Biochemist: What is the target?

Structural biologist: A DUF86 domain-containing protein, or possibly one domain of it. The site is a mostly helical surface mixing hydrophobic and charged side chains. Every structure and outcome here is computed, and none is measured in an assay.

Biochemist: The target sequence is: MPRDARAYLADAIEACDAIVAAVEELDFQTYQGTRLVRSSVEREFILIGEALLVLSRVSEDIFASITQSRRIVDFRNQLTHQYPTVDDAIVWAIIEHDVPVLRTLTAP

The starting nanobody is: EVQLVESGGGLVQAGGSLRLSCAASGSISSIYLMGWYRQAPGKQRVVVASIFDSGGTRYSNSVKGRFTISRDNAKNTVYLQMNSLKPEDTAVYYCWLISDDLKRYWGQGTQVTVSS

Structure prediction before any mutation:
């Protein structure tokens, strides 16, 4: 695996860990009411999507092997065009479903 | 355009059961998540249950153990089996989905009324 591919995977996993920590012990309603947490999570998702986007350029085979990578890149695109506002229900679904899967990625 | 059509609501005695269905039709990409939320009169909408394309499910604590969500991917249909119904379950139940391209859609709702 090229060094750049491993670095981008590590960046994505680190950002997933940050999201998990930021929402630990929160429910969706508390998440919606806590602006600083929402802003932090959205920024971490932008970092994840950017890392995966660069990964797609350095190793398309590794990018394609990551379930949900296309969805997360699409999500990053939505977050960077935040007018109108981000749909928190979509963010929360991705936190609950995709983040745990993406977080388990490891380089052999 | 995407349309969601709910069915199966109605009036039932406490302790009874209902099964809700919701079919998605129209120009829709792959469906990431389907689910149900409900809104009782004068209260905020709350998520009841959801099911992901992976088969993973989520339930609110108030319905866990009594409600079961399932989906038929070939028919783009989600079901909610509601057992041991309580008056507190009285609400309009809305089907909703998130497509793979991260757009959210919801239906017009179906009334569920649980009498004591």
């Amino acid at each position: 695996m090229p060094r750049d591919a491993r670095a981008y995977l590590a960046d994505a996993i680190e950002a997933c860990d940050a999201i998990v920590a930021a929402v630990e012990e929160l429910d969706f309603q508390t998440y919606q009411g806590t602006r600083l947490v929402r802003s932090s999570v959205e920024r971490e998702f932008i970092l994840i999507g950017e890392a995966l986007l660069v990964l797609s350029r350095v190793s398309e085979d590794i990018f394609a092997s990551i379930t949900q990578s296309r969805r997360i890149v699409d999500f990053r695109n939505q977050l960077t065009h935040q007018y109108p506002t981000v749909d928190d229900a979509i963010v929360w679904a991705i936190i609950e479903h995709d983040v745990p899967v993406l977080r388990t990625l490891t380089a052999p | 355009e995407v349309q969601l059509v709910e069915s199966g609501g109605g009036l039932v005695q406490a302790g009874g059961s209902l099964r809700l269905s919701c079919a998605a039709s129209g120009s829709i990409s792959s469906i990431y998540l389907m689910g149900w939320y409900r809104q009782a009169p004068g209260k905020q909408r709350v998520v009841v249950a959801s099911i992901f394309d992976s088969g993973g499910t989520r339930y609110s604590n108030s319905v866990k153990g009594r409600f079961t969500i399932s989906r038929d991917n070939a028919k783009n249909t989600v079901y909610l089996q509601m057992n041991s119904l309580k008056p507190e379950d009285t609400a309009v139940y809305y089907c909703w989905l998130i497509s793979d391209d991260l757009k959210r859609y919801w239906g017009q709702g179906t009334q569920v009324t649980v009498s004591s």

Numbering runs sequentially along each chain, with no antibody scheme. Give me a call on binder changes L33A, S54D and G56S together: keep, cut, or indifferent?

Structural biologist: Keep; predicted binding improves, making this the running best. In CDR2, the new Ser56 adds a hydrogen bond to target His97, while Asp54 retains serine's bond and packing there. Ala33 in CDR1 loses a faint touch on target Ala93. The added bond may help, but no change is isolated.

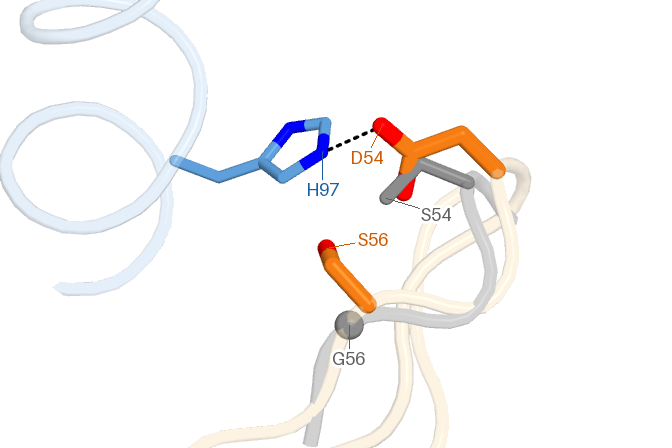
S54D and G56S beside target His97, with old side chains gray, new ones orange and target residues blue. Each close-up shows one of several predicted models, with close polar atoms joined by dashes; the discussion ignores those that don't recur across predictions.

Biochemist: Does the mutant with R58K, L102S and R104V bind less or more avidly than the running best?

Structural biologist: Far less avidly, by prediction. In CDR3, Leu102 lies against target Arg71, Phe75, Gln78 and Ile90; serine keeps only the Phe75 packing and bonds to Arg71's backbone. Val104 loses the salt bridge to target Asp87, and Lys58 in CDR2 the backbone bond to target Glu96. Any of these could matter.

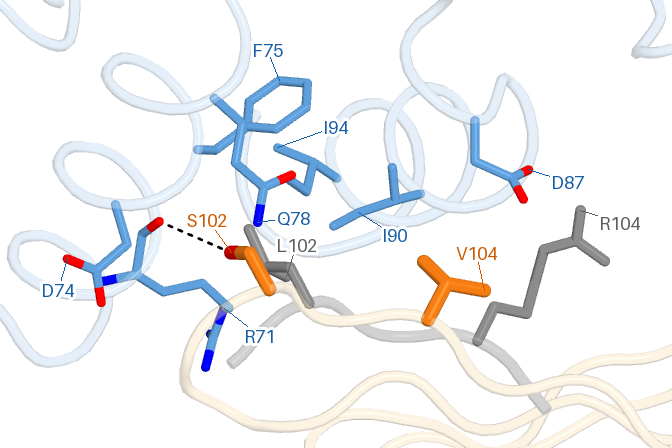
L102S and R104V near target Arg71, Phe75, Asp87 and Ile90.

Biochemist: Do F52K, D101Y and L102A do anything to binding?

Structural biologist: Yes, they greatly weaken it in the model, leaving no reliable pose. Originally, Phe52 in CDR2 rests on target Ala93 and His97, and Asp101's backbone bonds to target Gln78. Losing two hydrophobic side chains, Phe52 and Leu102, is a plausible cause.

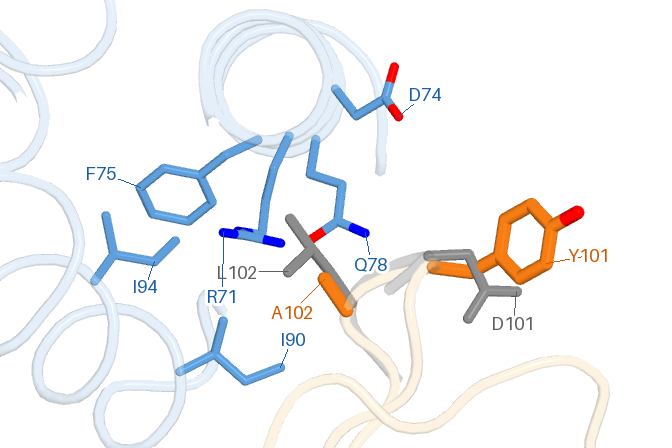
L102A and D101Y, laid onto the earlier pose, near target Phe75 and Gln78.

Biochemist: Does binding survive L102N intact?

Structural biologist: No, it is predicted to weaken. Asparagine touches target Arg71 and bonds to its backbone, but abandons Phe75, Gln78 and Ile90. A hydrogen bond apparently cannot replace leucine's nonpolar packing.

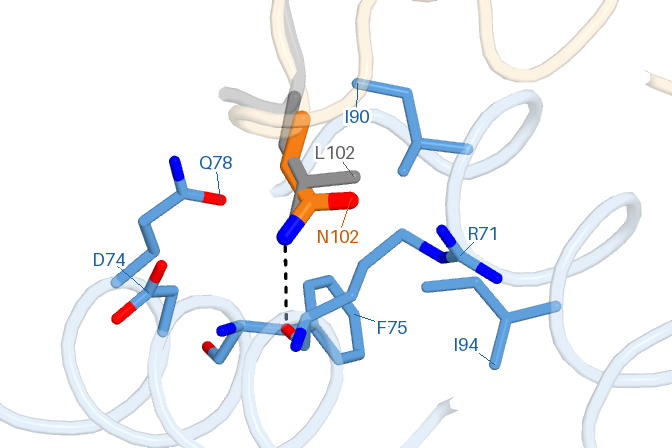
L102N among target Arg71, Phe75, Gln78 and Ile90.

Biochemist: Does Y32D tend to improve or spoil binding?

Structural biologist: It spoils predicted binding badly, and no trustworthy pose emerges. Tyr32 in CDR1 packs against target Arg71, Ile94 and Asp98, hydrogen bonding to Asp98 and the Ala93 backbone. Aspartate lacks that reach and would bring negative charge toward Asp98.

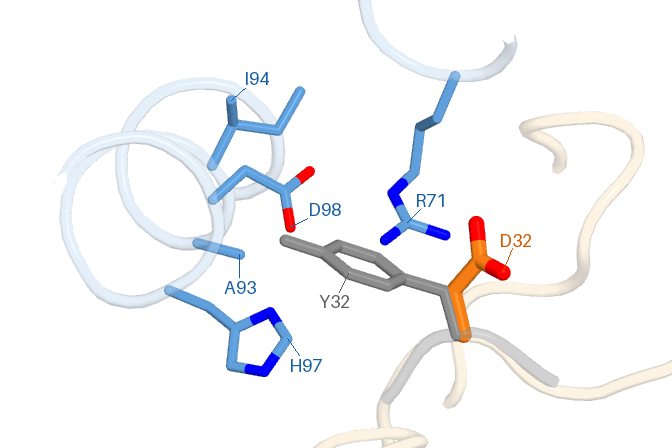
Y32D, laid onto the earlier pose, near target Arg71, Ile94 and Asp98.

Biochemist: Is this binder improved by D53G?

Structural biologist: It appears not; the prediction hardly changes, so Asp53 stays. Glycine gives up a CDR2 salt bridge to target Arg71, while framework Tyr37 picks up target Ala89. That bridge seems dispensable.

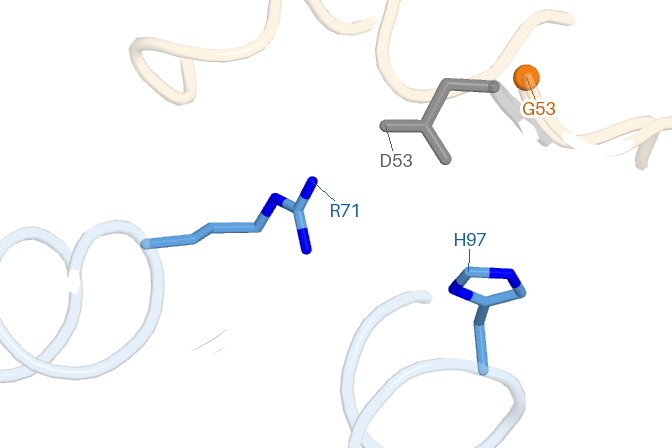
D53G near target Arg71 and His97.

Biochemist: What is your call on F52W, I98Y and L102Y?

Structural biologist: Cut; computed binding worsens, and the binder docks differently. Trp52 now meets target Arg6, Leu9 and Ala10. Tyr98, in CDR3, leaves target Ile90 for Leu9 and Ile13, and Tyr102 meets target Ser65. The larger rings may not fit the original site together.

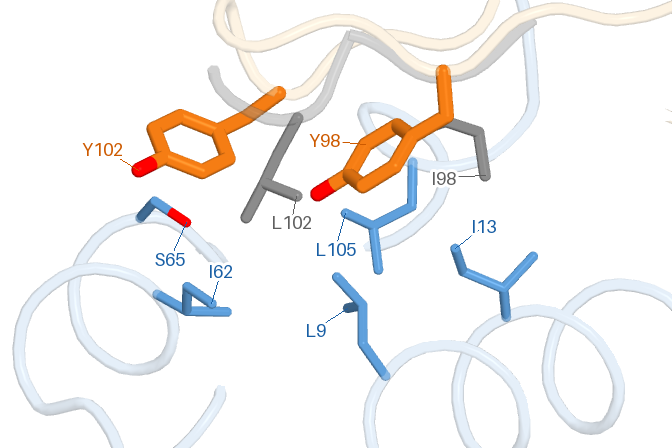
L102Y and I98Y, with the old binder laid onto the new pose, near target Leu9, Ile13 and Ser65.

Biochemist: With D53G, R58N and D100L, is binding less or more avid?

Structural biologist: Less avid, the model says. Asn58 still bonds to target Glu96, but both Asp53 and CDR3's Asp100 lose their salt bridges to target Arg71, which Leu100 only grazes. Since D53G alone is neutral, I suspect the other changes, or losing both bridges at once.

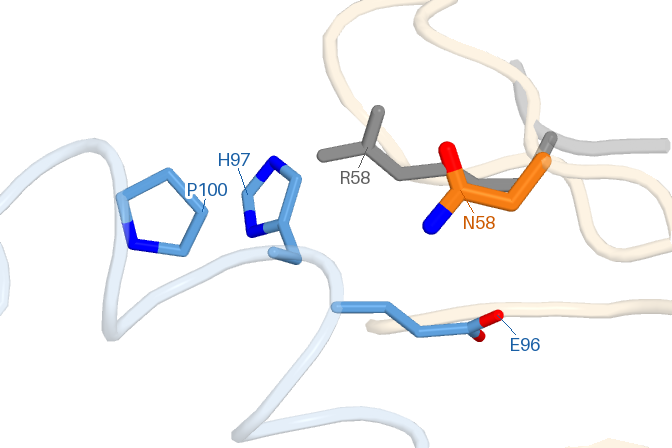
R58N near target Glu96, His97 and Pro100.

Biochemist: Do Y32F, R58Y and L102F affect binding at all?

Structural biologist: Yes, they weaken it sharply in the prediction. Both phenylalanines touch more of the target, but Phe32 lacks the hydroxyl and loses the bonds to target Ala93 and Asp98. Tyr58 contacts target Glu96 without a bond. Broader packing may not repay the lost polar contacts.

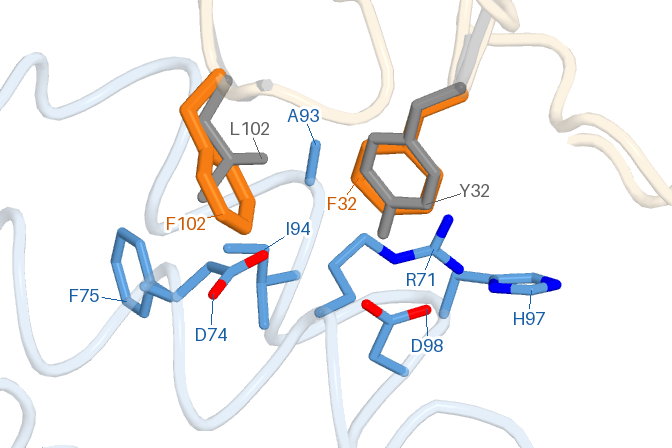
L102F and Y32F near target Arg71, Phe75, Ala93 and Asp98.

Biochemist: Does binding come through I98F intact?

Structural biologist: No, predicted binding falls steeply. Phenylalanine touches target Ile90 as isoleucine does, though binder Arg104 slips off target Ala89. Those contacts hardly explain so large a drop; the ring may be too bulky.

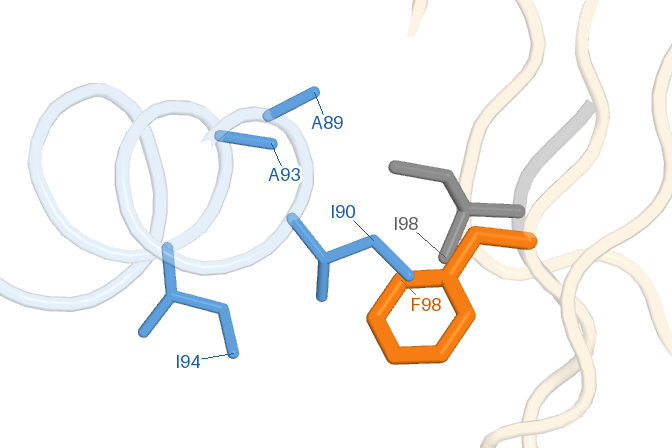
I98F near target Ala89, Ile90 and Ile94.

Biochemist: Do F52L, R58Q and L102E improve or spoil binding?

Structural biologist: They spoil it severely, with no dependable pose predicted. They remove the ring over target His97 and the arginine bonded to target Glu96, and would put a carboxylate near target Phe75 and Asp74. That last looks costly, but the effects cannot be separated.

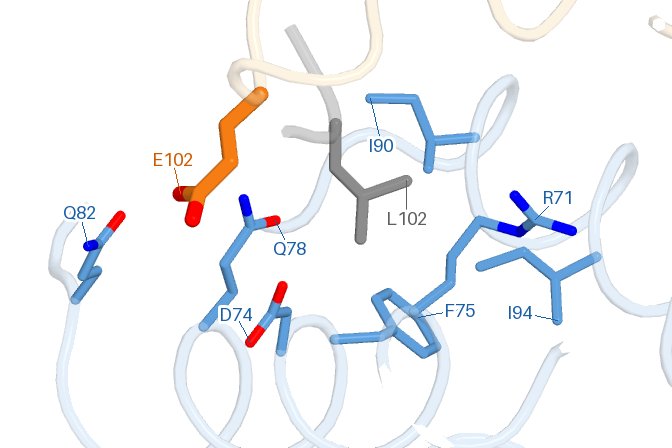
L102E, laid onto the earlier pose, near target Asp74, Phe75 and Gln78.

Biochemist: Is the binder improved by I98L?

Structural biologist: It appears so in the prediction, and this becomes the running best. Leucine still touches target Ile90. Binder Tyr37 gains target Phe28 and Ala89, and Tyr32 trades target Ile94 for His97. Meanwhile Asp53 loses its bridge and Leu102 leaves Ile90. Perhaps moving the side chain's branch lets the whole face settle better.

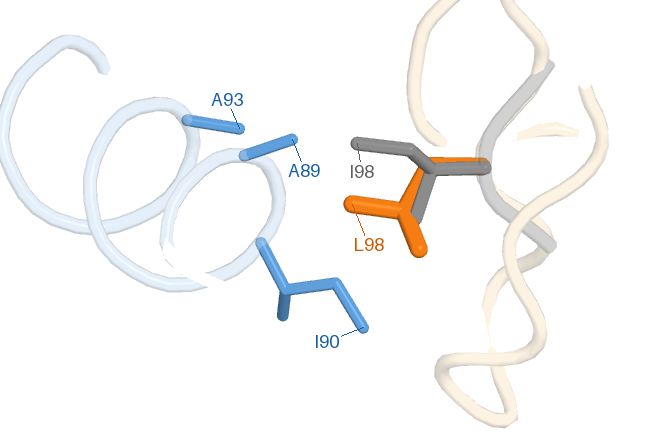
I98L beside target Ala89, Ile90 and Ala93.

Biochemist: Keep, cut, or indifferent on R58K alone?

Structural biologist: Indifferent; predicted binding is about flat, and Arg58 stays. Lysine lies against target Glu96 without arginine's backbone bond, so that bond seems to add little. This suggests the earlier mutant containing R58K suffers mainly from its other changes.

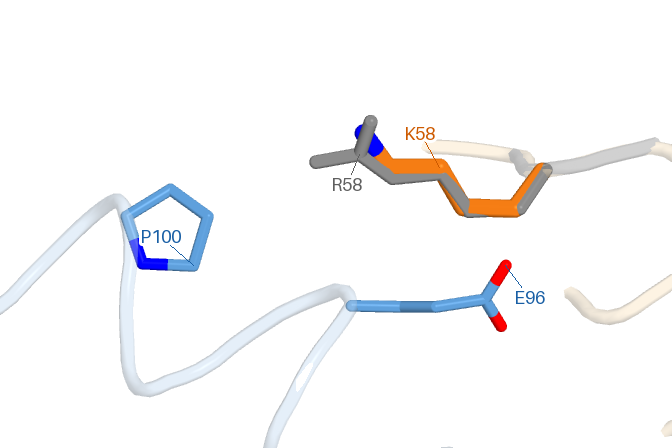
R58K near target Glu96 and Pro100.

Biochemist: Does the R104E mutant bind less or more avidly?

Structural biologist: More avidly, as computed, so it is the new running best. The salt bridge to target Asp87 gives way to two neighboring negative charges, which should be unfavorable. Glu104 does pack against Asp87 and Ile90, and framework Arg45 gains a backbone bond to target Gln32, but the contacts don't clearly explain the gain.

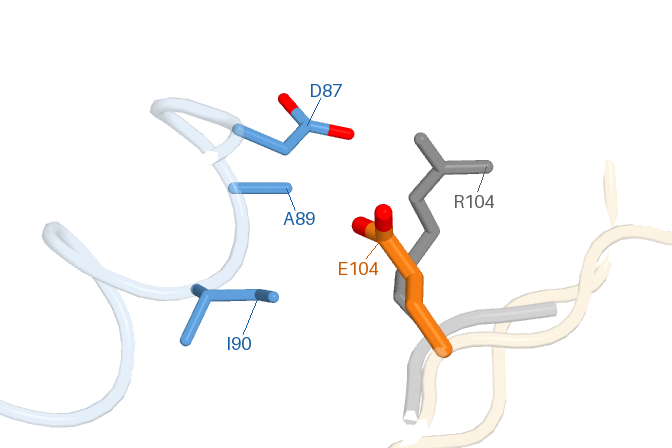
R104E beside target Asp87, Ala89 and Ile90.

Biochemist: Does W96K do anything to binding?

Structural biologist: Yes, it weakens modelled binding drastically, and no convincing pose remains. Binder Trp96, at the base of CDR3, covers target Ala89 and Ala93. Their small side chains suit a broad ring and offer lysine's charge no partner.

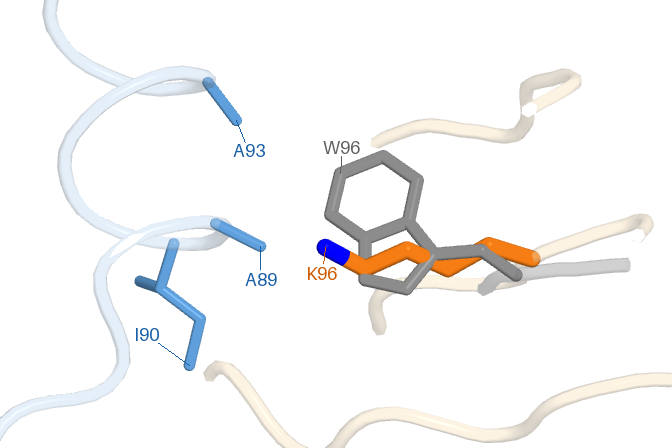
W96K, laid onto the earlier pose, near target Ala89, Ile90 and Ala93.

Biochemist: Does binding survive L102Y by itself?

Structural biologist: No, it weakens in the model. Tyrosine keeps target Asp74, Phe75 and Gln78, adds Ile94, and swaps packing against Arg71 for a bond to its backbone. The Asp53 bridge also returns. The contacts don't account for the loss, though leucine's shape may fit better.

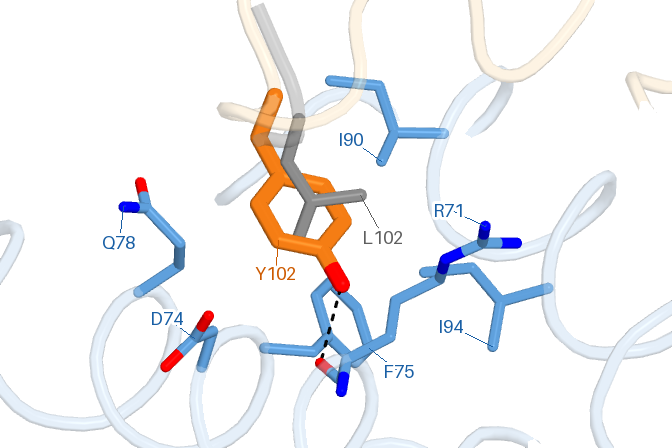
L102Y among target Arg71, Asp74, Phe75, Gln78 and Ile94.

Biochemist: Does L102D tend to improve or spoil it?

Structural biologist: It spoils predicted binding badly. Aspartate keeps only target Gln78, losing Arg71, Asp74 and Phe75. A short, charged side chain probably covers Phe75 poorly and is repelled by Asp74.

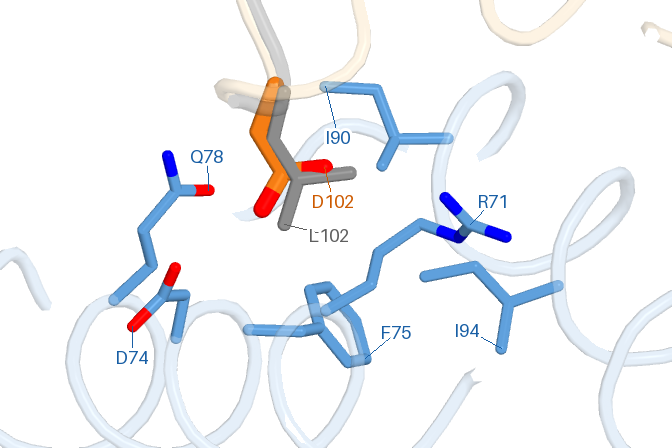
L102D near target Arg71, Asp74, Phe75 and Gln78.

Biochemist: Is the binder improved by L98F?

Structural biologist: It appears not; computed binding worsens. The ring keeps target Ile90 and also reaches Ile94, yet again does worse than an aliphatic side chain. I infer that space here is limited.

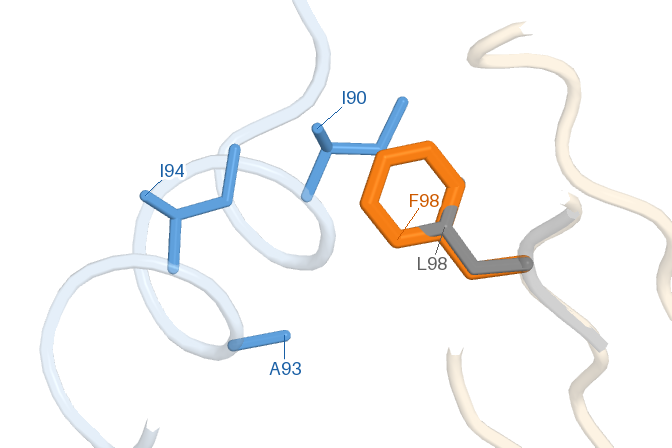
L98F near target Ile90, Ala93 and Ile94.

Biochemist: What is your call on Y32R?

Structural biologist: Cut; predicted binding is far worse, with no credible pose. Binder Tyr32 lies against target Arg71, His97 and Asp98 and bonds to Asp98. Arginine might pair with Asp98, but would also approach Arg71. Since either charge fares badly, a neutral ring with a hydroxyl seems to suit this spot.

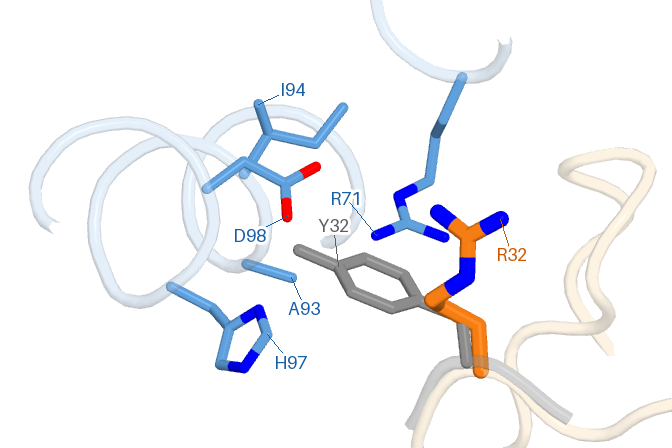
Y32R, laid onto the earlier pose, near target Arg71, His97 and Asp98.

Biochemist: Which design is best overall?

Structural biologist: The one carrying L33A, S54D, G56S, I98L and R104E. It is predicted to bind far better than the start, with a confidently modelled interface.

Its sequence is: EVQLVESGGGLVQAGGSLRLSCAASGSISSIYAMGWYRQAPGKQRVVVASIFDDGSTRYSNSVKGRFTISRDNAKNTVYLQMNSLKPEDTAVYYCWLLSDDLKEYWGQGTQVTVSS

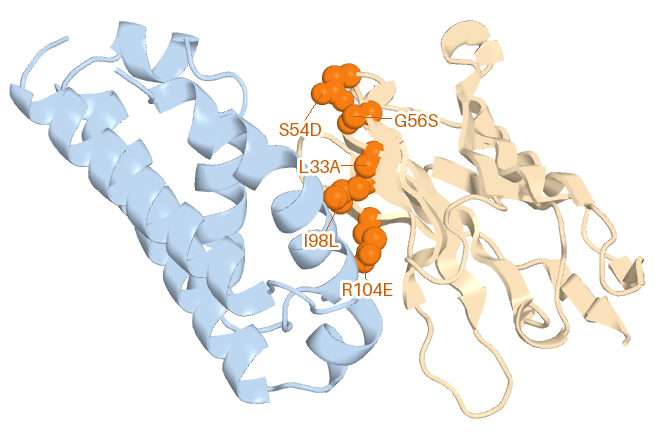
The final complex, with the target pale blue, the binder pale orange and side chains that differ from the start as orange spheres.

Biochemist: What does this target want from a binder?

Structural biologist: The predictions favor well-fitted hydrophobic side chains: Trp96 over target Ala89 and Ala93, Leu98 against target Ile90, and Leu102 by target Phe75. They also favor Tyr32, bonded to target Asp98.

Around these, binder Phe52 and Asp54 meet target His97, Asp100 pairs with target Arg71, and framework Tyr37, Val46 and Val47 cover target Phe28, though none is tested alone. Binder positions 53 and 58 tolerate glycine and lysine respectively, and 104 prefers glutamate to arginine.

On these predictions, avoid charge at binder positions 32, 96 and 102, small polar residues at 102, and aromatic rings at 98 or 102, even when they add contacts.